Interviewer: The target is a PAAR domain-containing protein from Burkholderiaceae, with this sequence: MRKAVVRHGDPTTTGGLVVAQSSKRFDNGKIVALDGDEATCGDCSGIFKILGTGKGMDEKNRCAVVEQDLVLCPCGKNRVLVGKNPGIFIG

The binder is a nanobody, numbered sequentially rather than by an antibody scheme, and it starts as: QVQLQESGGGLVQAGGSLRLSCAASGNPSRFDIMGWYRQAPGKEREFVAAITRDGRTLYADSVKGRFTISRDNAKNTVYLQMNSLKPEDTAVYYCASVAAGYWGQGTQVTVSS

How does it sit?

Designer: All the structures and binding outcomes here are computed, not measured. The binder's I33 in CDR1 and T52 in CDR2 rest on target L51. Also in CDR2, A50 meets target L72, L58 covers G36, L51 and L72, and R56 pairs with D35. V98 in CDR3 lies against target L70. From the framework, Y37, F47 and W103 line target K49, L72 and P74, while D61 forms a salt bridge with K49 but sits near the like-charged E38.

Interviewer: The first candidate has I to V at position 33 and R to H at 56. I33 touches target L51, while R56 bonds to D35 and the G52 backbone. Does affinity improve?

Designer: Yes, predicted affinity improves, and both replacements carry forward. V33 keeps its contact. H56 hydrogen-bonds to target D35 and packs on L51, and binder E44 gains a hydrogen bond to target S45. The ring may suit a spot that is partly polar and partly greasy, though neither replacement is tested alone.

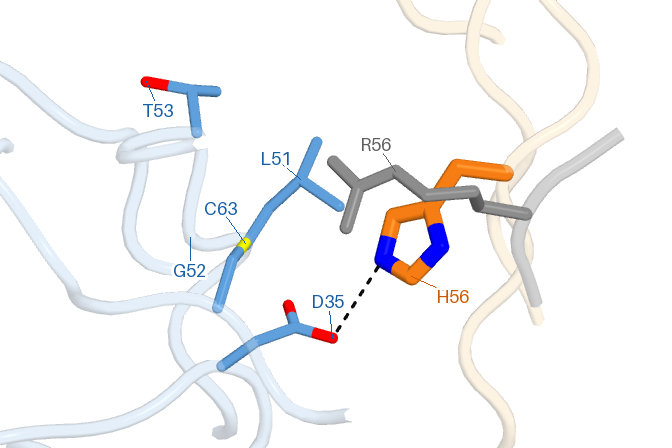
R to H at position 56 near target D35, L51 and G52, with the old side chain gray, the new one orange and the target blue. Dashes in these pictures mark polar contacts in a single prediction; the text follows the consensus of the predictions, so the two can differ.

Interviewer: Next come A to M at 50, T to L at 52 and Y to F at 59. The old residues touch target L72, L51 and, faintly, K49. Does this bind more tightly than the best design so far?

Designer: No, far less tightly in the prediction, with no dependable pose. Larger side chains at 50 and 52 may crowd the target's leucines.

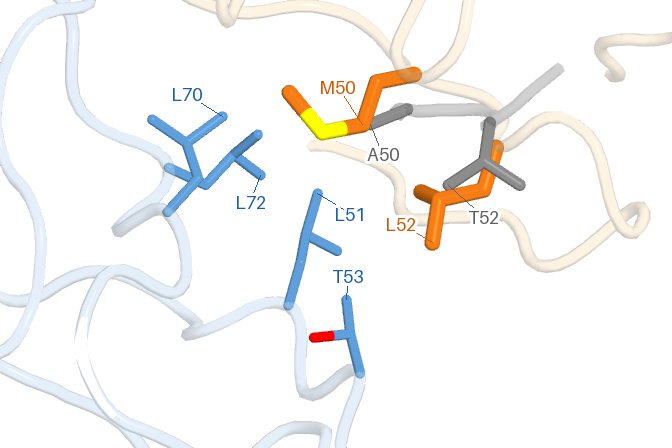
A to M at 50 and T to L at 52, near target L51, L70 and L72.

Interviewer: Any benefit from T to P at 52, against target L51, with Y to W at 59, which grazes K49?

Designer: None, it's a predicted liability. Both contacts persist, so they don't explain the drop. Proline may strain the CDR2 backbone.

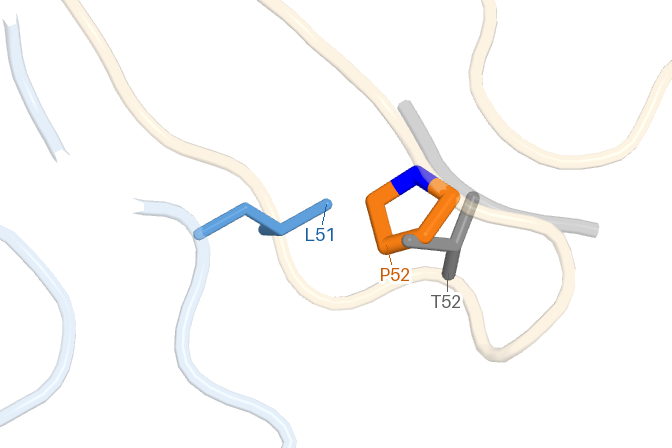
T to P at 52, beside target L51.

Interviewer: What is expected from D to P at 32, a CDR1 residue with no steady contact?

Designer: Binding is likely much impaired, and no reliable pose emerges. Proline restricts the backbone, so it perhaps distorts the loop next to the binder's V33.

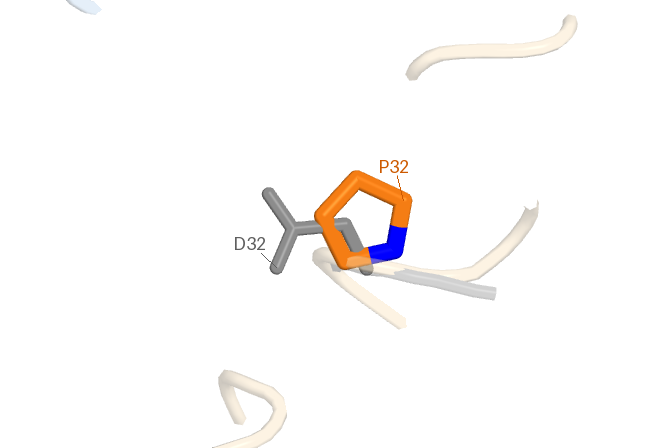
D to P at 32, laid onto the earlier pose, with no target residue near enough to draw.

Interviewer: L58 covers target G36, L51 and L72. Does L to D there improve affinity?

Designer: No, predicted affinity drops sharply, and the binder has no convincing placement. Aspartate would probably bury a charge against leucines, close to the target's own acidic D35.

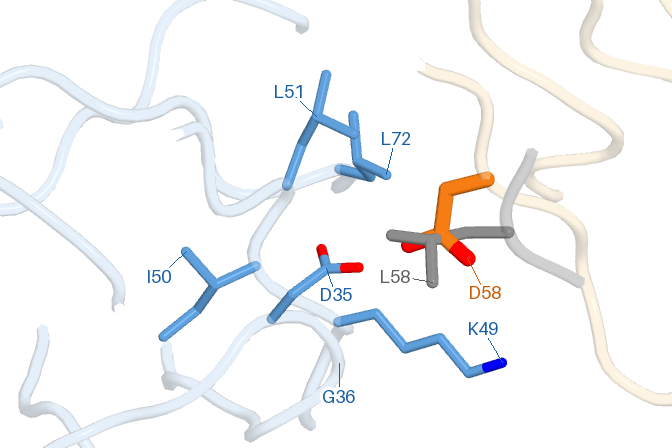
L to D at 58, among target D35, G36, L51 and L72.

Interviewer: V98 lies against target L70. Does V to P at 98 bind more tightly?

Designer: Yes, more tightly in the model, so it joins the best design so far. P98 only brushes target C73 through G76, and binder A50 and L58 lose their packing on L72. The contacts don't account for the gain, though a stiffer CDR3 might.

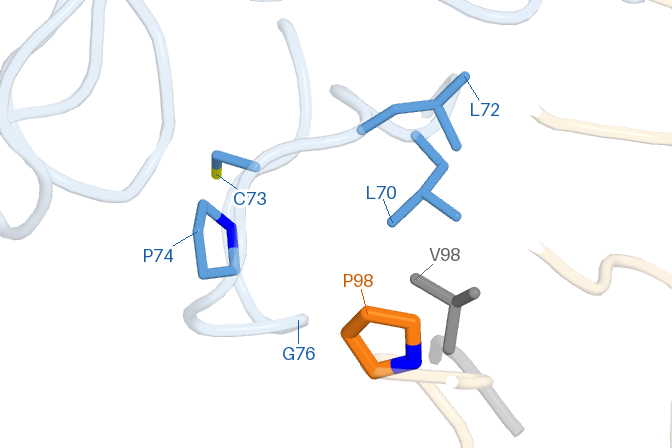
V to P at 98, near target L70, C73, P74 and G76.

Interviewer: A50 now just grazes target L72, and L58 packs on L51. Any benefit from A to L at 50 with L to W at 58?

Designer: None, it's a large predicted liability, leaving no trustworthy pose. The added bulk may hold the surfaces apart.

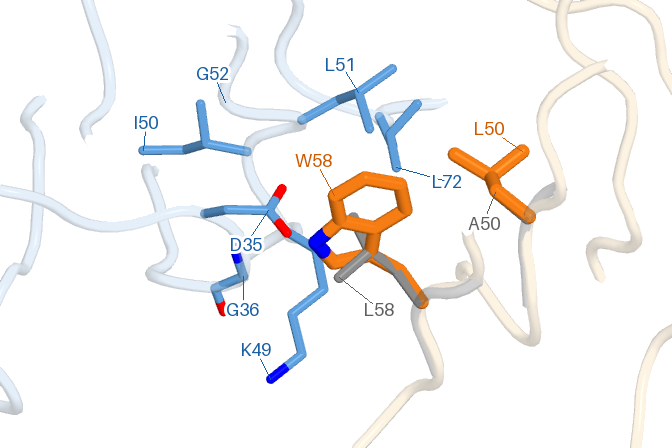
A to L at 50 and L to W at 58, laid onto the earlier pose near target G36, L51 and L72.

Interviewer: Consider R to L at 30, P to V at 98 and A to G at 99. R30 has no steady partner, P98 brushes target C73 through G76, and A99 packs on L70. What's the expectation?

Designer: Likely improved, and all three carry forward. L30 has no steady partner either. V98 returns to target L70, and G99 forms a backbone-to-backbone hydrogen bond with target G76. The binder's V33 gains L70, A50 regains L72, and D54 forms a salt bridge with K55. Its D61 leaves target E38, while F47 loses K49 and W103 loses P74. Glycine may let CDR3 settle closer, but the credit belongs to the group.

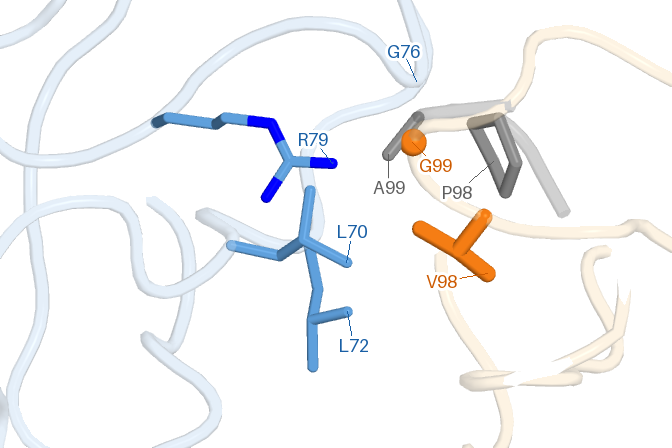
P to V at 98 and A to G at 99 near target L70 and G76, with the old binder laid onto the new pose.

Interviewer: Y59 only grazes target K49. Does Y to P at 59 improve affinity?

Designer: No, predicted affinity is about steady, so tyrosine stays. Proline makes the same glancing contact, which suggests this side chain contributes little.

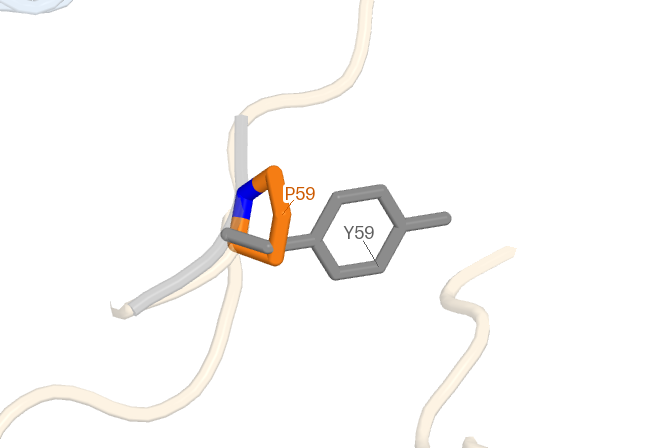
Y to P at 59, with no target residue near enough to draw.

Interviewer: Take V to F at 33, which touches target L51 and L70, with Y to H at 59, on the edge of K49. Tighter?

Designer: No, much less tight by prediction. F33 keeps target L70 but loses L51, while H59 still skims K49. Since 59 tolerates proline, I suspect the ring at 33 is too large to nestle between the leucines.

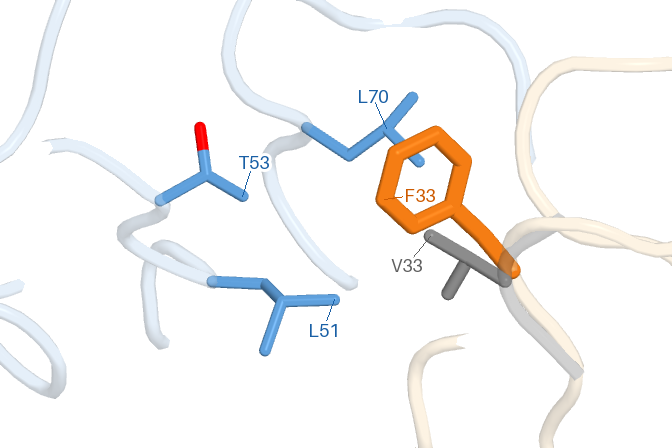
V to F at 33, near target L51 and L70.

Interviewer: Any benefit from D to R at 54, L to N at 58 and G to L at 99? The old residues hold target K55, the patch around L51 and L72, and the G76 backbone.

Designer: None, it's a severe liability in the model, with no credible pose. Arginine would face a positive lysine, asparagine gives up greasy surface, and leucine could obstruct the backbone bond. Any of these might contribute.

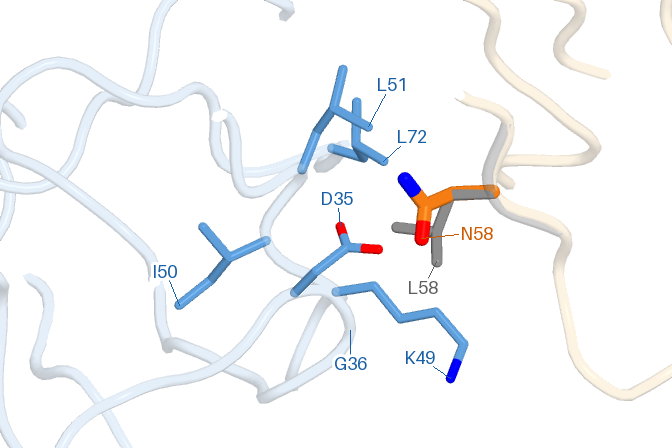
L to N at 58, laid onto the earlier pose near target G36, K49, L51 and L72.

Interviewer: What do you expect from A to F at 50, D to E at 54 and L to Y at 58? A50 meets target L72, D54 pairs with K55, and L58 spans G36, K49, L51 and L72.

Designer: Likely far weaker binding, without a dependable pose. Glutamate preserves the charge, so crowding by the aromatic rings is the more plausible cause.

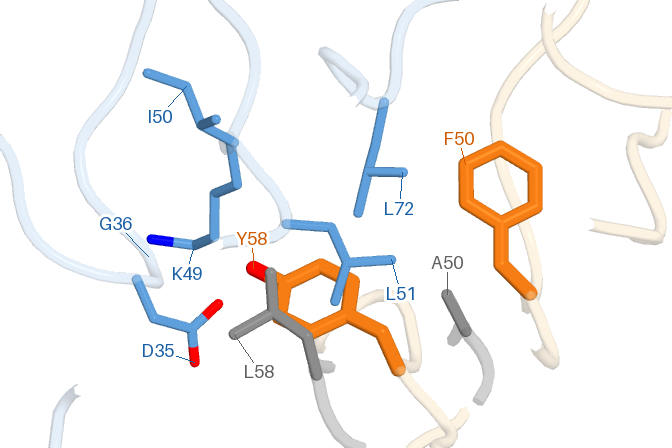
A to F at 50 and L to Y at 58, near target G36, L51 and L72.

Interviewer: T52 rests on target L51. Does T to N alone improve affinity?

Designer: No, computed affinity falls steeply. N52 hardly reaches L51. Threonine's compact, branched shape and methyl group seem to fit that leucine as an amide cannot.

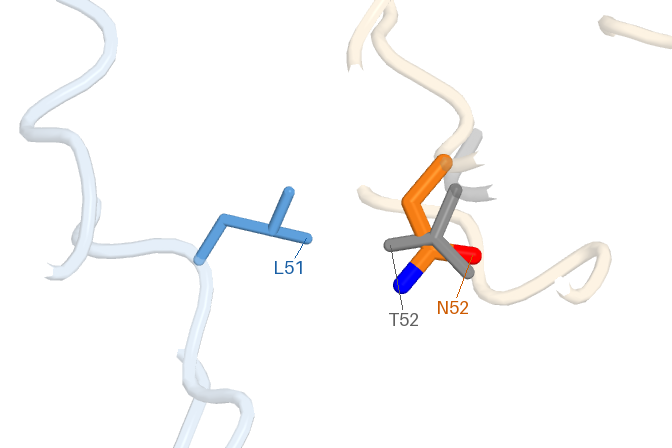
T to N at 52, beside target L51.

Interviewer: Now T to L at 52, L to F at 58 and G to Y at 99. T52 and L58 share target L51, and G99 bonds to G76. Is binding tighter?

Designer: No, it's predicted to be far looser, and no pose is reliable. Every replacement adds bulk, so hydrophobic character apparently doesn't make up for a poor fit.

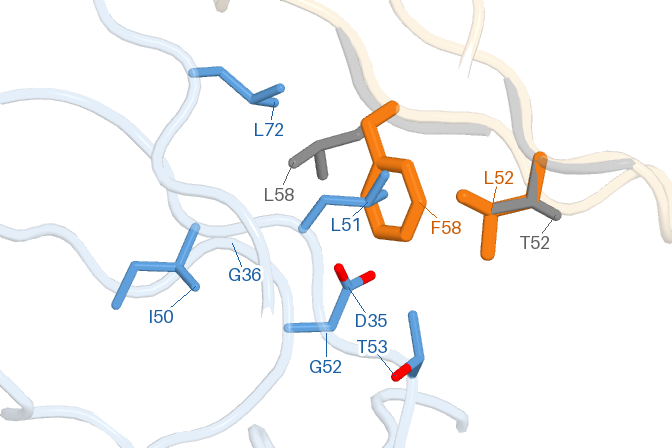
T to L at 52 and L to F at 58, laid onto the earlier pose near target G36, L51 and L72.

Interviewer: Any benefit from H to R at 56, V to P at 98 and G to A at 99? The current residues contact target D35 and L51, L70, and G76, respectively.

Designer: None, it's a major predicted liability. R56 regains its bonds to target D35 and the G52 backbone, and P98 packs on L70. But A99 loses the backbone bond to G76, and binder V33 comes off L70. Proline's earlier advantage may depend on its neighbors, and a salt bridge evidently doesn't guarantee a gain.

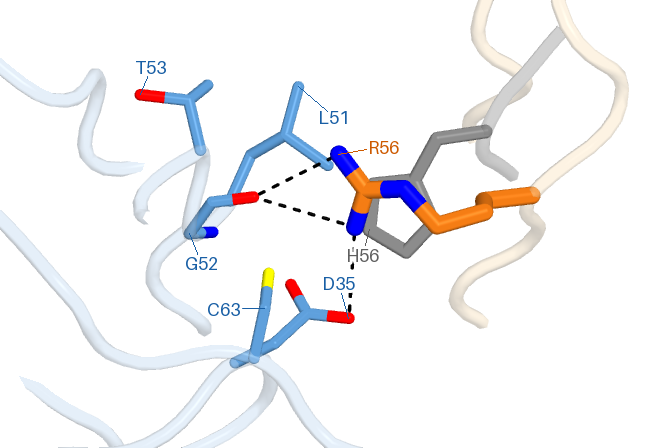
H to R at 56, near target D35, L51 and G52.

Interviewer: What's the outlook for D to Q at 54, Y to F at 59 and V to F at 98? Those now pair with target K55, graze K49 and pack on L70.

Designer: Likely much impaired. Q54 loses the salt bridge, F59 still grazes K49, and F98 shifts to target L72, which binder A50 loses. The binder's F47 and W103 regain target K49 and P74. The lost charge pair and the displaced packing could both matter.

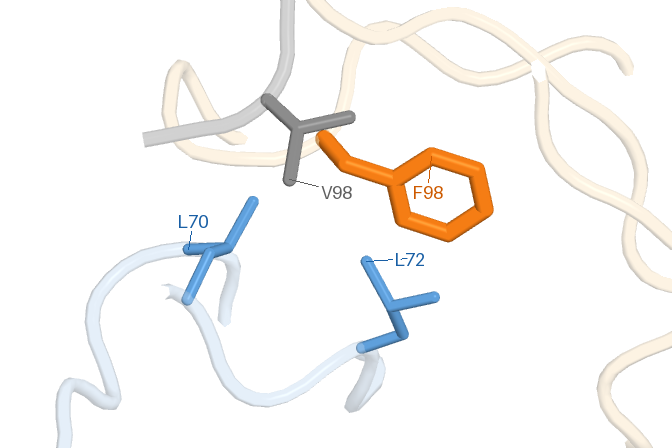
V to F at 98, near target L70 and L72.

Interviewer: V33 touches target L51 and L70, and T52 touches L51. Does V to L at 33 with T to K at 52 improve affinity?

Designer: No, modelled affinity drops heavily, and the binder finds no convincing placement. Lysine puts a long, charged chain against a leucine, and L33 may add crowding.

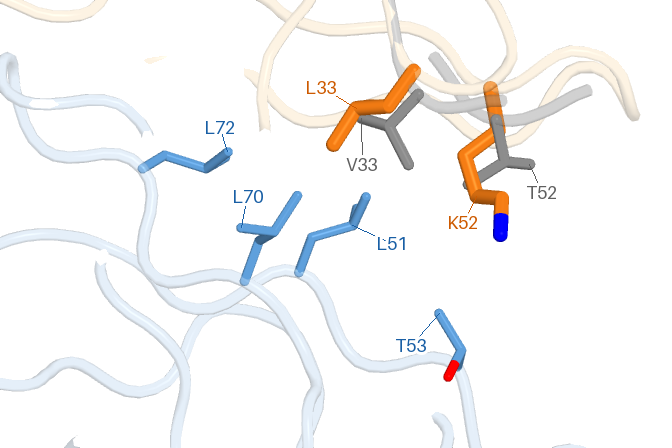
V to L at 33 and T to K at 52, near target L51 and L70.

Interviewer: And L to Q at 58, over target G36, K49, L51 and L72, with V to I at 98, against L70? More tightly?

Designer: No, far less tightly in the prediction. Q58 hydrogen-bonds to target D35 and keeps L51 and L72, but loses G36 and K49. I98 touches target L70, L72 and G76. Binder Y37, H56 and Y59 gain hydrogen bonds, while E44 loses its bond to target S45. The contacts don't readily explain so large a drop, though a polar group on the leucine patch may be costly.

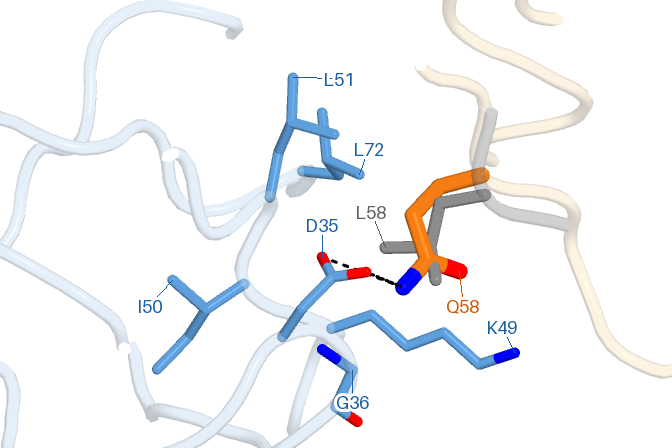
L to Q at 58, near target D35, G36, L51 and L72.

Interviewer: Which design comes out best overall?

Designer: The one with L30, V33, H56 and G99. It is predicted to bind far better than the start, with moderate confidence in the interface. Its sequence is: QVQLQESGGGLVQAGGSLRLSCAASGNPSLFDVMGWYRQAPGKEREFVAAITRDGHTLYADSVKGRFTISRDNAKNTVYLQMNSLKPEDTAVYYCASVGAGYWGQGTQVTVSS

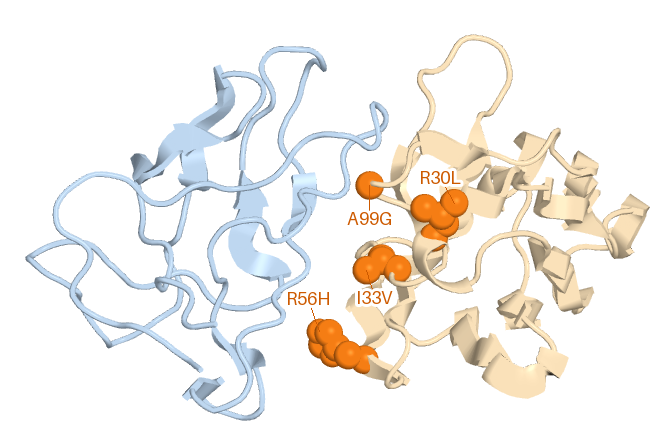
The final complex, with the target pale blue, the binder pale orange and side chains that differ from the start as orange spheres.

Interviewer: So what does this target want from a binder?

Designer: The predictions favor closely fitted cover for target L51, L70 and L72: valine at binder positions 33 and 98, alanine at 50, threonine at 52 and leucine at 58, with framework Y37, R45 and F47 along target L72 and P74. Around that core, they favor histidine at 56 for target D35 and L51, aspartates at 54 and 61 for K55 and K49, glutamate at 44 for S45, and glycine at 99 for the G76 backbone. Several of these preferences rest on grouped replacements, and position 59 looks permissive. The things to avoid are extra bulk at 50, 52, 58 and 99, aromatic rings at 33 and 98, charges or amides at 52 and 58, and proline at 32.